# Minibinder design against a MoaD/ThiS family protein

The target is a MoaD/ThiS family protein from an Acidobacteriota bacterium.

Target sequence: MAARARIGAGIMISVRLPEPLRNGRPEVITMTAATLGEVIENLGIEDERDELYNFAVNGDLIVHGEKNVQLKSGDEIEIVVAFSGG

Starting binder sequence: NRNTTGVELTFDISGVKTLEELVAYTDATIALVEAEKAVSADPAYVQGIIDQLKEVKGLVEALIAAPEAEADKIKKKFGKHMGRVLYLMERYNA

Predicted structure:
Amino acid sequence: MAARARIGAGIMISVRLPEPLRNGRPEVITMTAATLGEVIENLGIEDERDELYNFAVNGDLIVHGEKNVQLKSGDEIEIVVAFSGG
Amino acid sequence: NRNTTGVELTFDISGVKTLEELVAYTDATIALVEAEKAVSADPAYVQGIIDQLKEVKGLVEALIAAPEAEADKIKKKFGKHMGRVLYLMERYNA
């Protein structure tokens, strides 16, 4: 039931995945996460986040304290591959 | 979008040949973005671009001074901050 899922699942957000993270998944997925740090952990990219990715929440680029950014239900996370210009 | 002046902000390093030239180009770009900040309807957003460009400048200067063993780590940080500059500029121009 939807009410049970919300109580037991927490905050529902969407994540736009860059090509290297899709692994056969759609460009946009949903997950439960209360913080951006939980999104990073759920995707298994804790070690790569400092080198490979930037993050935006609702179009606002996160430049400090990525792990501690609080999320609200319906937030849209965008993961963007870092520049690699040779 | 945040751009109310019609001035597009760009930072294209594809033609830059040396790290010293890149420092100079980054400085020139910072000066142009400072000028845009003075007339922008969203100066805090434009300051964010300036902040990331200053991080890029510091990293290029570090690459000039760095021993080879440190270069790879500095290049990765450069890529992250450069990605931020490009993202912010793209959204400013859109």
């Amino acid at each position: 039931m939807a009410a049970r899922a919300r109580i037991g699942a927490g905050i529902m957000i969407s994540v736009r995945l860059p090509e290297p993270l899709r692994n056969g998944r759609p460009e946009v997925i949903t997950m439960t996460a209360a913080t951006l740090g939980e999104v990073i952990e759920n995707l298994g990219i804790e070690d790569e986040r400092d080198e490979l990715y930037n993050f935006a929440v609702n179009g606002d680029l996160i430049v400090h304290g990525e792990k501690n950014v609080q999320l609200k239900s319906g937030d849209e996370i965008e993961i963007v591959v870092a520049f690699s210009g040779g | 979008n945040r751009n109310t002046t019609g001035v597009e902000l760009t930072f294209d390093i594809s033609g830059v040949k040396t790290l010293e030239e890149l420092v100079a180009y980054t400085d020139a770009t910072i000066a142009l973005v400072e000028a845009e900040k003075a007339v922008s309807a969203d100066p805090a957003y434009v300051q964010g671009i300036i902040d990331q460009l200053k991080e890029v400048k510091g990293l290029v200067e570090a690459l000039i001074a760095a021993p080879e063993a440190e270069a790879d780590k500095i290049k990765k940080k450069f890529g992250k901050h450069m990605g931020r500059v490009l993202y912010l500029m793209e959204r400013y121009n859109a």

Nothing was tested experimentally: all structures and effects on binding are model predictions.

## Y87M + L88V

With Y87M + L88V, predicted affinity fell far below that of the starting design. In the binder's third helix, Tyr87 had rested against target Ala56, Leu61 and Val80 and hydrogen-bonded to Glu78, while binder Leu88 lay against target Leu61. Methionine lacks the ring and hydroxyl, and valine has less reach, so either could have loosened this patch. The variant could not be placed reliably on the target.

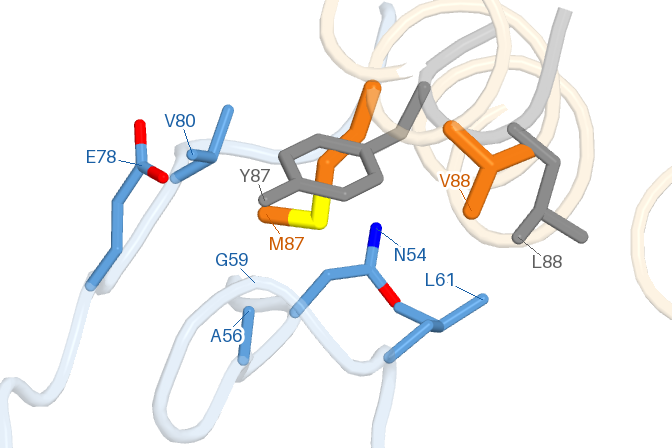
Y87M + L88V near target Ala56, Leu61, Glu78 and Val80, with old side chains gray, new ones orange and target residues blue. Here and below, any dashes link polar atoms that lie close in one sampled model; the description keeps to bonds found in a majority of the models.

## R84G + Y87E

The pair R84G + Y87E was predicted to be strongly deleterious. Binder Arg84, also in the third helix, had hydrogen-bonded to target Asn54 and lain across Leu61 and Val63. Glycine removed that side chain, while glutamate at 87 brought a negative charge to a site lined by nonpolar groups and target Glu78. Both are plausible causes, but no dependable complex emerged.

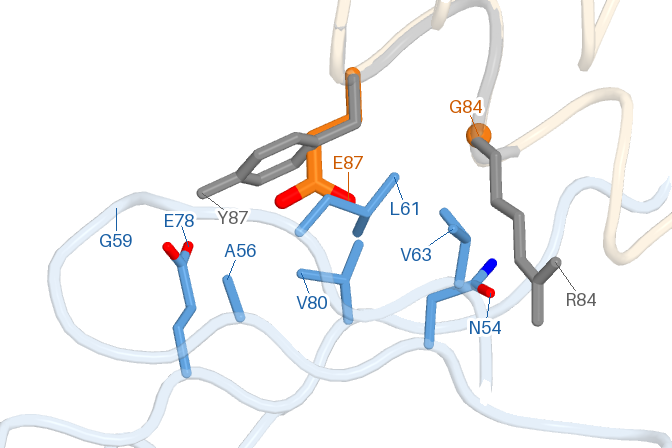
R84G + Y87E overlaid on the earlier pose, with target Asn54, Leu61, Val63 and Glu78.

## G79N

G79N left predicted affinity about the same. Binder Gly79, in the third helix, formed a backbone-to-backbone hydrogen bond with target Phe83. Asparagine kept that bond and added side-chain contact with the same residue, to no evident benefit. The starting design was retained.

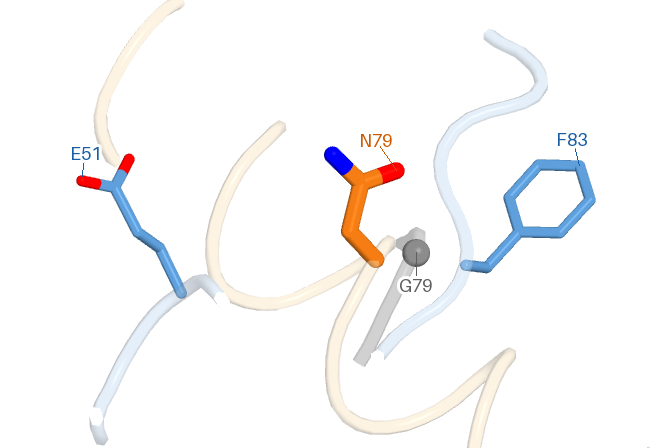
G79N beside target Glu51 and Phe83.

## M82W + R91S

M82W + R91S made the modelled interaction much weaker. Binder Met82 had been one of several nonpolar residues around target Phe83, and binder Arg91, farther along the third helix, had met target Gly59. A rigid tryptophan may have crowded the space that flexible methionine fitted, and serine may have been too short to reach the target. The binding geometry became too uncertain to check either idea.

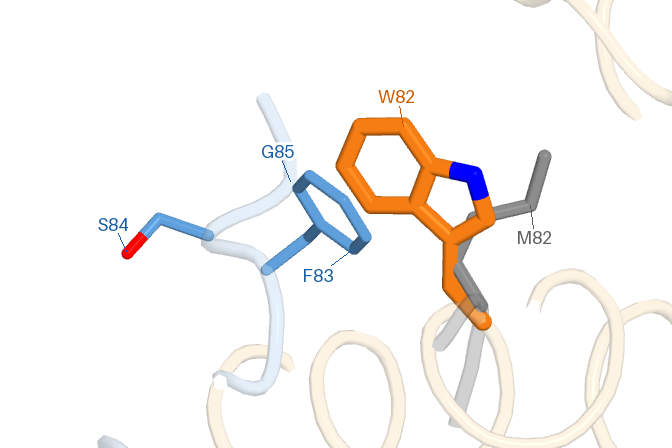
M82W with target Phe83, Ser84 and Gly85.

## Q52E + G83A

Together, Q52E + G83A were predicted to be neutral. Position 52, in the binder's second helix, only grazed target Val63 as either glutamine or glutamate. In the third helix, Gly83 had brushed target Asn54 and Phe83, whereas alanine settled against target Ala82. That gain may have been offset elsewhere, since binder Lys80 lost its hydrogen bond to the target's Tyr53 backbone and binder Arg91 lost its packing with target Gly59. Neither replacement was kept.

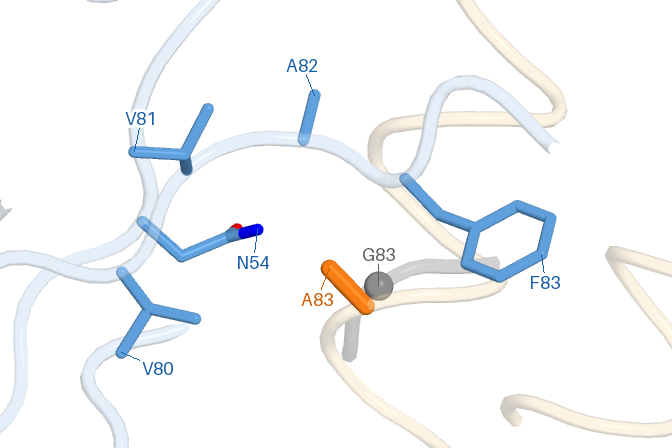
G83A near target Asn54, Ala82 and Phe83.

## R2H + I13N

Predicted affinity was lower with R2H + I13N, both in loop regions of the binder. Arg2 had made a salt bridge with target Asp60, and Ile13 had leaned against target Phe83. Neither new residue kept a consistent contact. Histidine is shorter than arginine and mostly uncharged, and asparagine is a poor partner for a nonpolar ring, so either loss could have contributed.

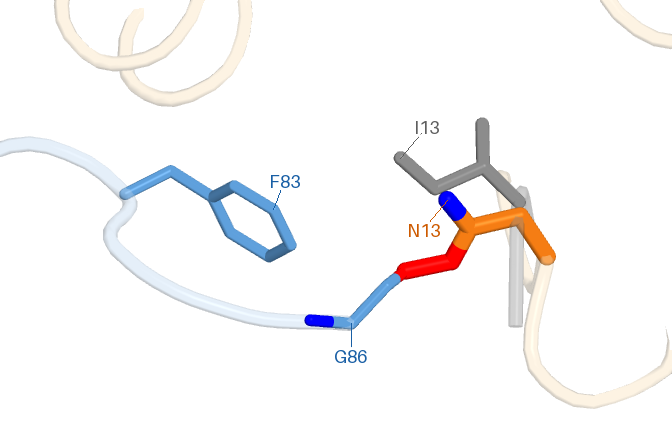
I13N with target Phe83 and Gly86.

## R84K

R84K raised predicted affinity. Like arginine, the binder's new lysine lay along target Asn54, Leu61 and Val63, but it hydrogen-bonded to the Val63 backbone instead of to Asn54. Nearby, binder Lys80 gained packing against target Glu51 while losing its packing with Asp50 and its hydrogen bond to the Arg49 backbone. Binder Lys76 also gave up its salt bridge with target Glu51.

Lysine preserved the positive charge and long hydrocarbon stem, and its smaller tip may have suited the target backbone better. This variant became the best design so far.

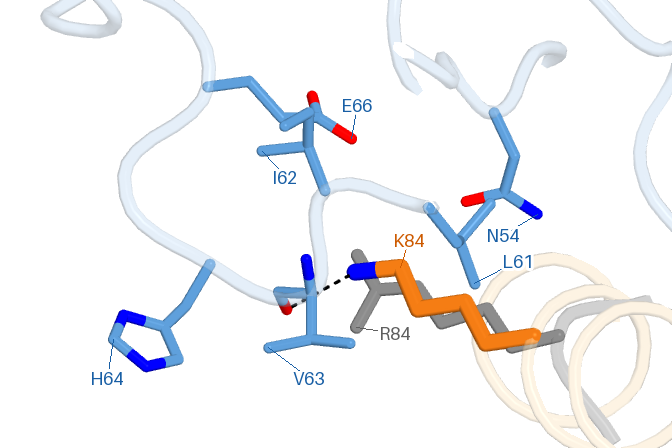
R84K among target Asn54, Leu61, Val63 and Glu66.

## G79L + R91L

Added to the R84K design, G79L + R91L were expected to hurt binding. Binder Leu79 kept the backbone hydrogen bond to target Phe83 and added side-chain contact, but neighbouring binder Phe78 lost its own contact with that residue. Binder Arg91 had been only loosely near target Gly59 and Glu78, and leucine just skimmed Gly59. Crowding around target Phe83 or loss of a positive charge near target Glu78 could explain the decline.

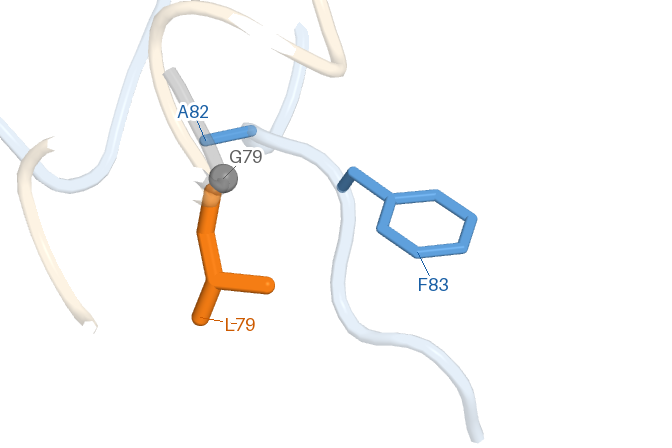
G79L next to target Ala82 and Phe83.

## K80G + R91H

Predicted affinity dropped sharply with K80G + R91H. From the third helix, binder Lys80 had hydrogen-bonded to the backbones of target Asp50 and Tyr53, lain against Glu51 and formed a salt bridge with Glu66, while its own backbone bonded to Asn54. Glycine can make none of those side-chain contacts and tends to destabilize helices. That seems a greater loss than the marginal contacts of binder Arg91, although the replacements were not separated and the variant had no trustworthy placement.

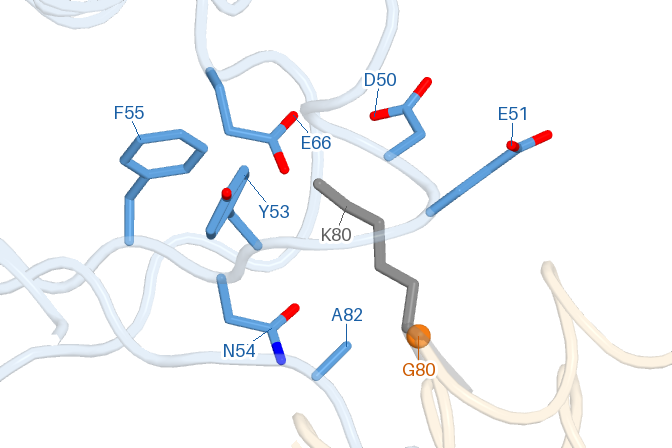
K80G with target Asp50, Glu51, Tyr53, Asn54 and Glu66.

## L86V

On its own, L86V weakened the modelled interaction. Leu86, in the binder's third helix, had pressed against target Phe83, whereas valine made no lasting contact with the target. Both residues are hydrophobic, so the likely difference was reach: valine branches close to the backbone and is one carbon shorter.

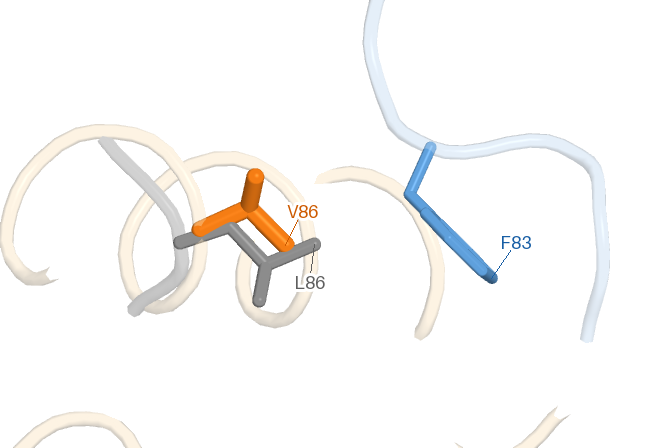
L86V and target Phe83.

## K80I + L88N

K80I + L88N produced a large fall in predicted affinity. Isoleucine could not reproduce binder Lys80's salt bridge with target Glu66 or its hydrogen bonds to the target backbone. Asparagine, meanwhile, put a polar amide where binder Leu88 had covered target Leu61. Each replacement seemed chemically mismatched to its site, and the model found no convincing arrangement of the complex.

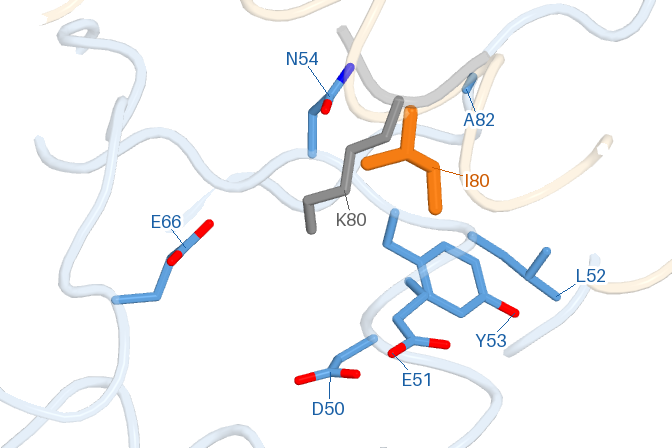
K80I with target Asp50, Glu51, Tyr53, Asn54 and Glu66.

## F78N + L88P

For F78N + L88P, the modelled interaction was far weaker. Binder Phe78 had contacted target Phe83, and asparagine removed the aromatic surface it offered. Proline took away the leucine that met target Leu61 and, lacking a backbone amide hydrogen, may also have distorted the third helix. How this variant would sit on the target was unresolved.

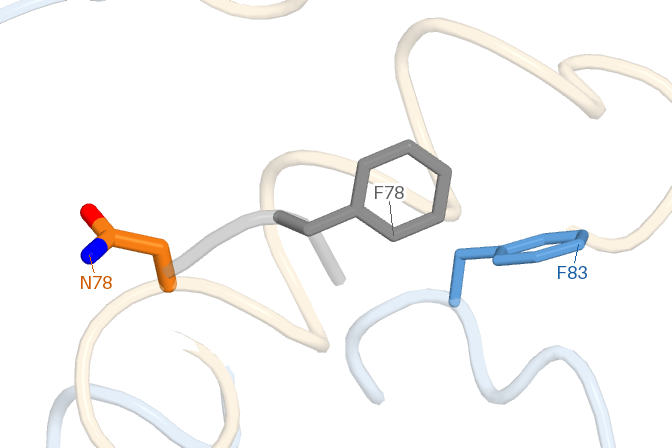
F78N overlaid on the earlier pose, beside target Phe83.

## G79N + R91K

G79N + R91K was predicted to be beneficial. Binder Asn79 again kept the backbone hydrogen bond and added contact with target Phe83. Binder Lys91 stayed marginally near target Gly59, without arginine's slight contact with Glu78. G79N alone had been neutral in the starting design, so the gain could have come from Lys91, from the pair, or from Asn79 behaving differently alongside Lys84. Both replacements joined R84K in the best design so far.

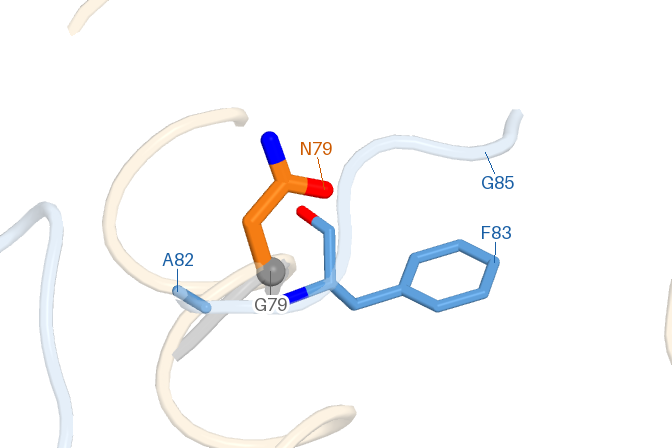
G79N with target Ala82, Phe83 and Gly85.

## K76I + K84E

With K76I + K84E, predicted affinity was much lower. Binder Lys76, in the third helix, had by then only a faint contact with target Glu51. Binder Lys84 had been more involved, spanning target Asn54, Leu61 and Val63 and bonding to the Val63 backbone. Glutamate cannot donate that hydrogen bond and may have been repelled by nearby target Glu66. This makes K84E the likelier cause, but it was not tried alone and the variant's position on the target was uncertain.

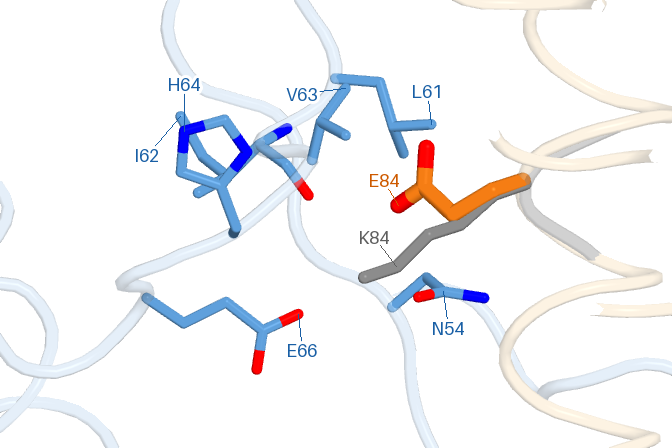
K84E overlaid on the earlier pose, with target Asn54, Leu61, Val63 and Glu66.

## G48L + E90D

Predicted affinity rose with G48L + E90D. In the binder's second helix, Gly48 had made no persistent target contact, and leucine just reached target Val63. Position 90, in the third helix, had no regular contact as either glutamate or aspartate. These contacts explain little of the gain, though leucine may have steadied its helix or extended the nonpolar surface near Val63. Both replacements were carried into the best design so far.

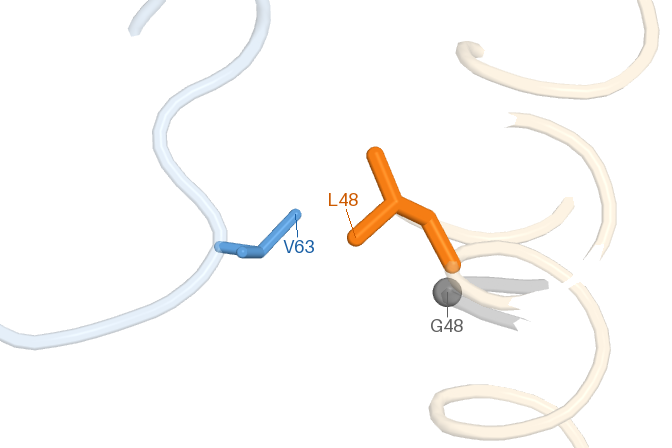
G48L near target Val63.

## Q52R + K80D

Q52R + K80D was expected to hurt binding severely. Binder Gln52 had been peripheral, in glancing contact with target Val63. Aspartate at binder position 80 replaced a long, positive hydrogen-bond donor with a short, negative side chain at a site bordered by target Asp50, Glu51 and Glu66. Repulsion is a reasonable inference, though an effect of Arg52 cannot be excluded. No credible complex was obtained.

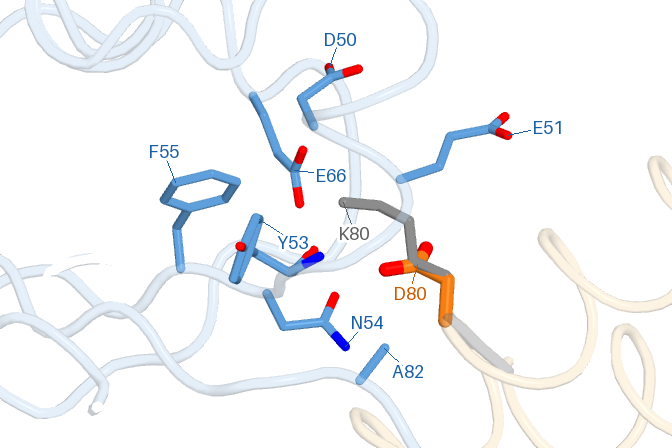
K80D overlaid on the earlier pose, with target Asp50, Glu51, Tyr53 and Glu66.

## The resulting design

The best design overall carried G48L + G79N + R84K + E90D + R91K. Its predicted affinity was far higher than that of the starting design, and its interface was modelled with confidence.

Final binder sequence: NRNTTGVELTFDISGVKTLEELVAYTDATIALVEAEKAVSADPAYVQLIIDQLKEVKGLVEALIAAPEAEADKIKKKFNKHMGKVLYLMDKYNA

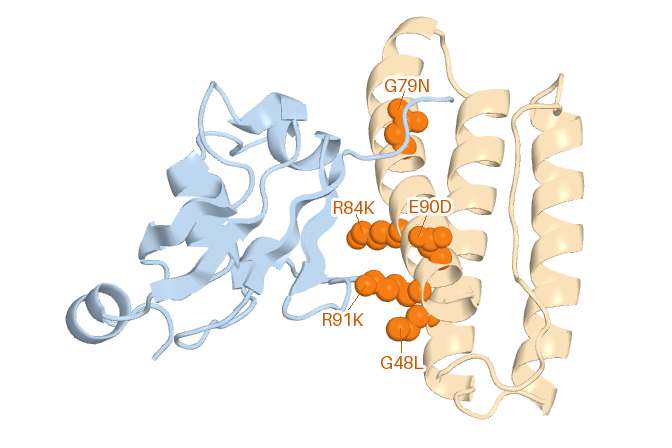
The final complex, with the target pale blue, the binder pale orange and side chains that differ from the start as orange spheres.

## What this target wants from a binder

The predictions favored an interface carried mainly by the binder's third helix, with long, positive side chains facing the target's acidic region. Binder Lys80 and Lys84 both ended up salt-bridged to target Glu66 and hydrogen-bonded to the target backbone. Lysine outperformed arginine at 84. Every variant that put glycine or an acidic residue at either position, or isoleucine at 80, fared far worse, although each carried a second replacement.

Around target Phe83, the predictions favored nonpolar side chains with enough reach: binder Ile13, Phe78, Met82 and Leu86. Shortening Leu86 to valine was enough to lower predicted affinity. Position 79 supplied a backbone hydrogen bond and accommodated asparagine. Binder Tyr87 suited the patch of target Ala56, Leu61 and Val80, with its hydroxyl reaching Glu78, and binder Leu88 added cover over target Leu61.

The paired replacements argued, less directly, against polar residues at binder positions 13, 78 and 88, tryptophan at 82, valine or proline at 88, and loss of the tyrosine at 87. Peripheral positions 48, 90 and 91 changed in variants with higher predicted affinity, but their individual contributions remained unknown.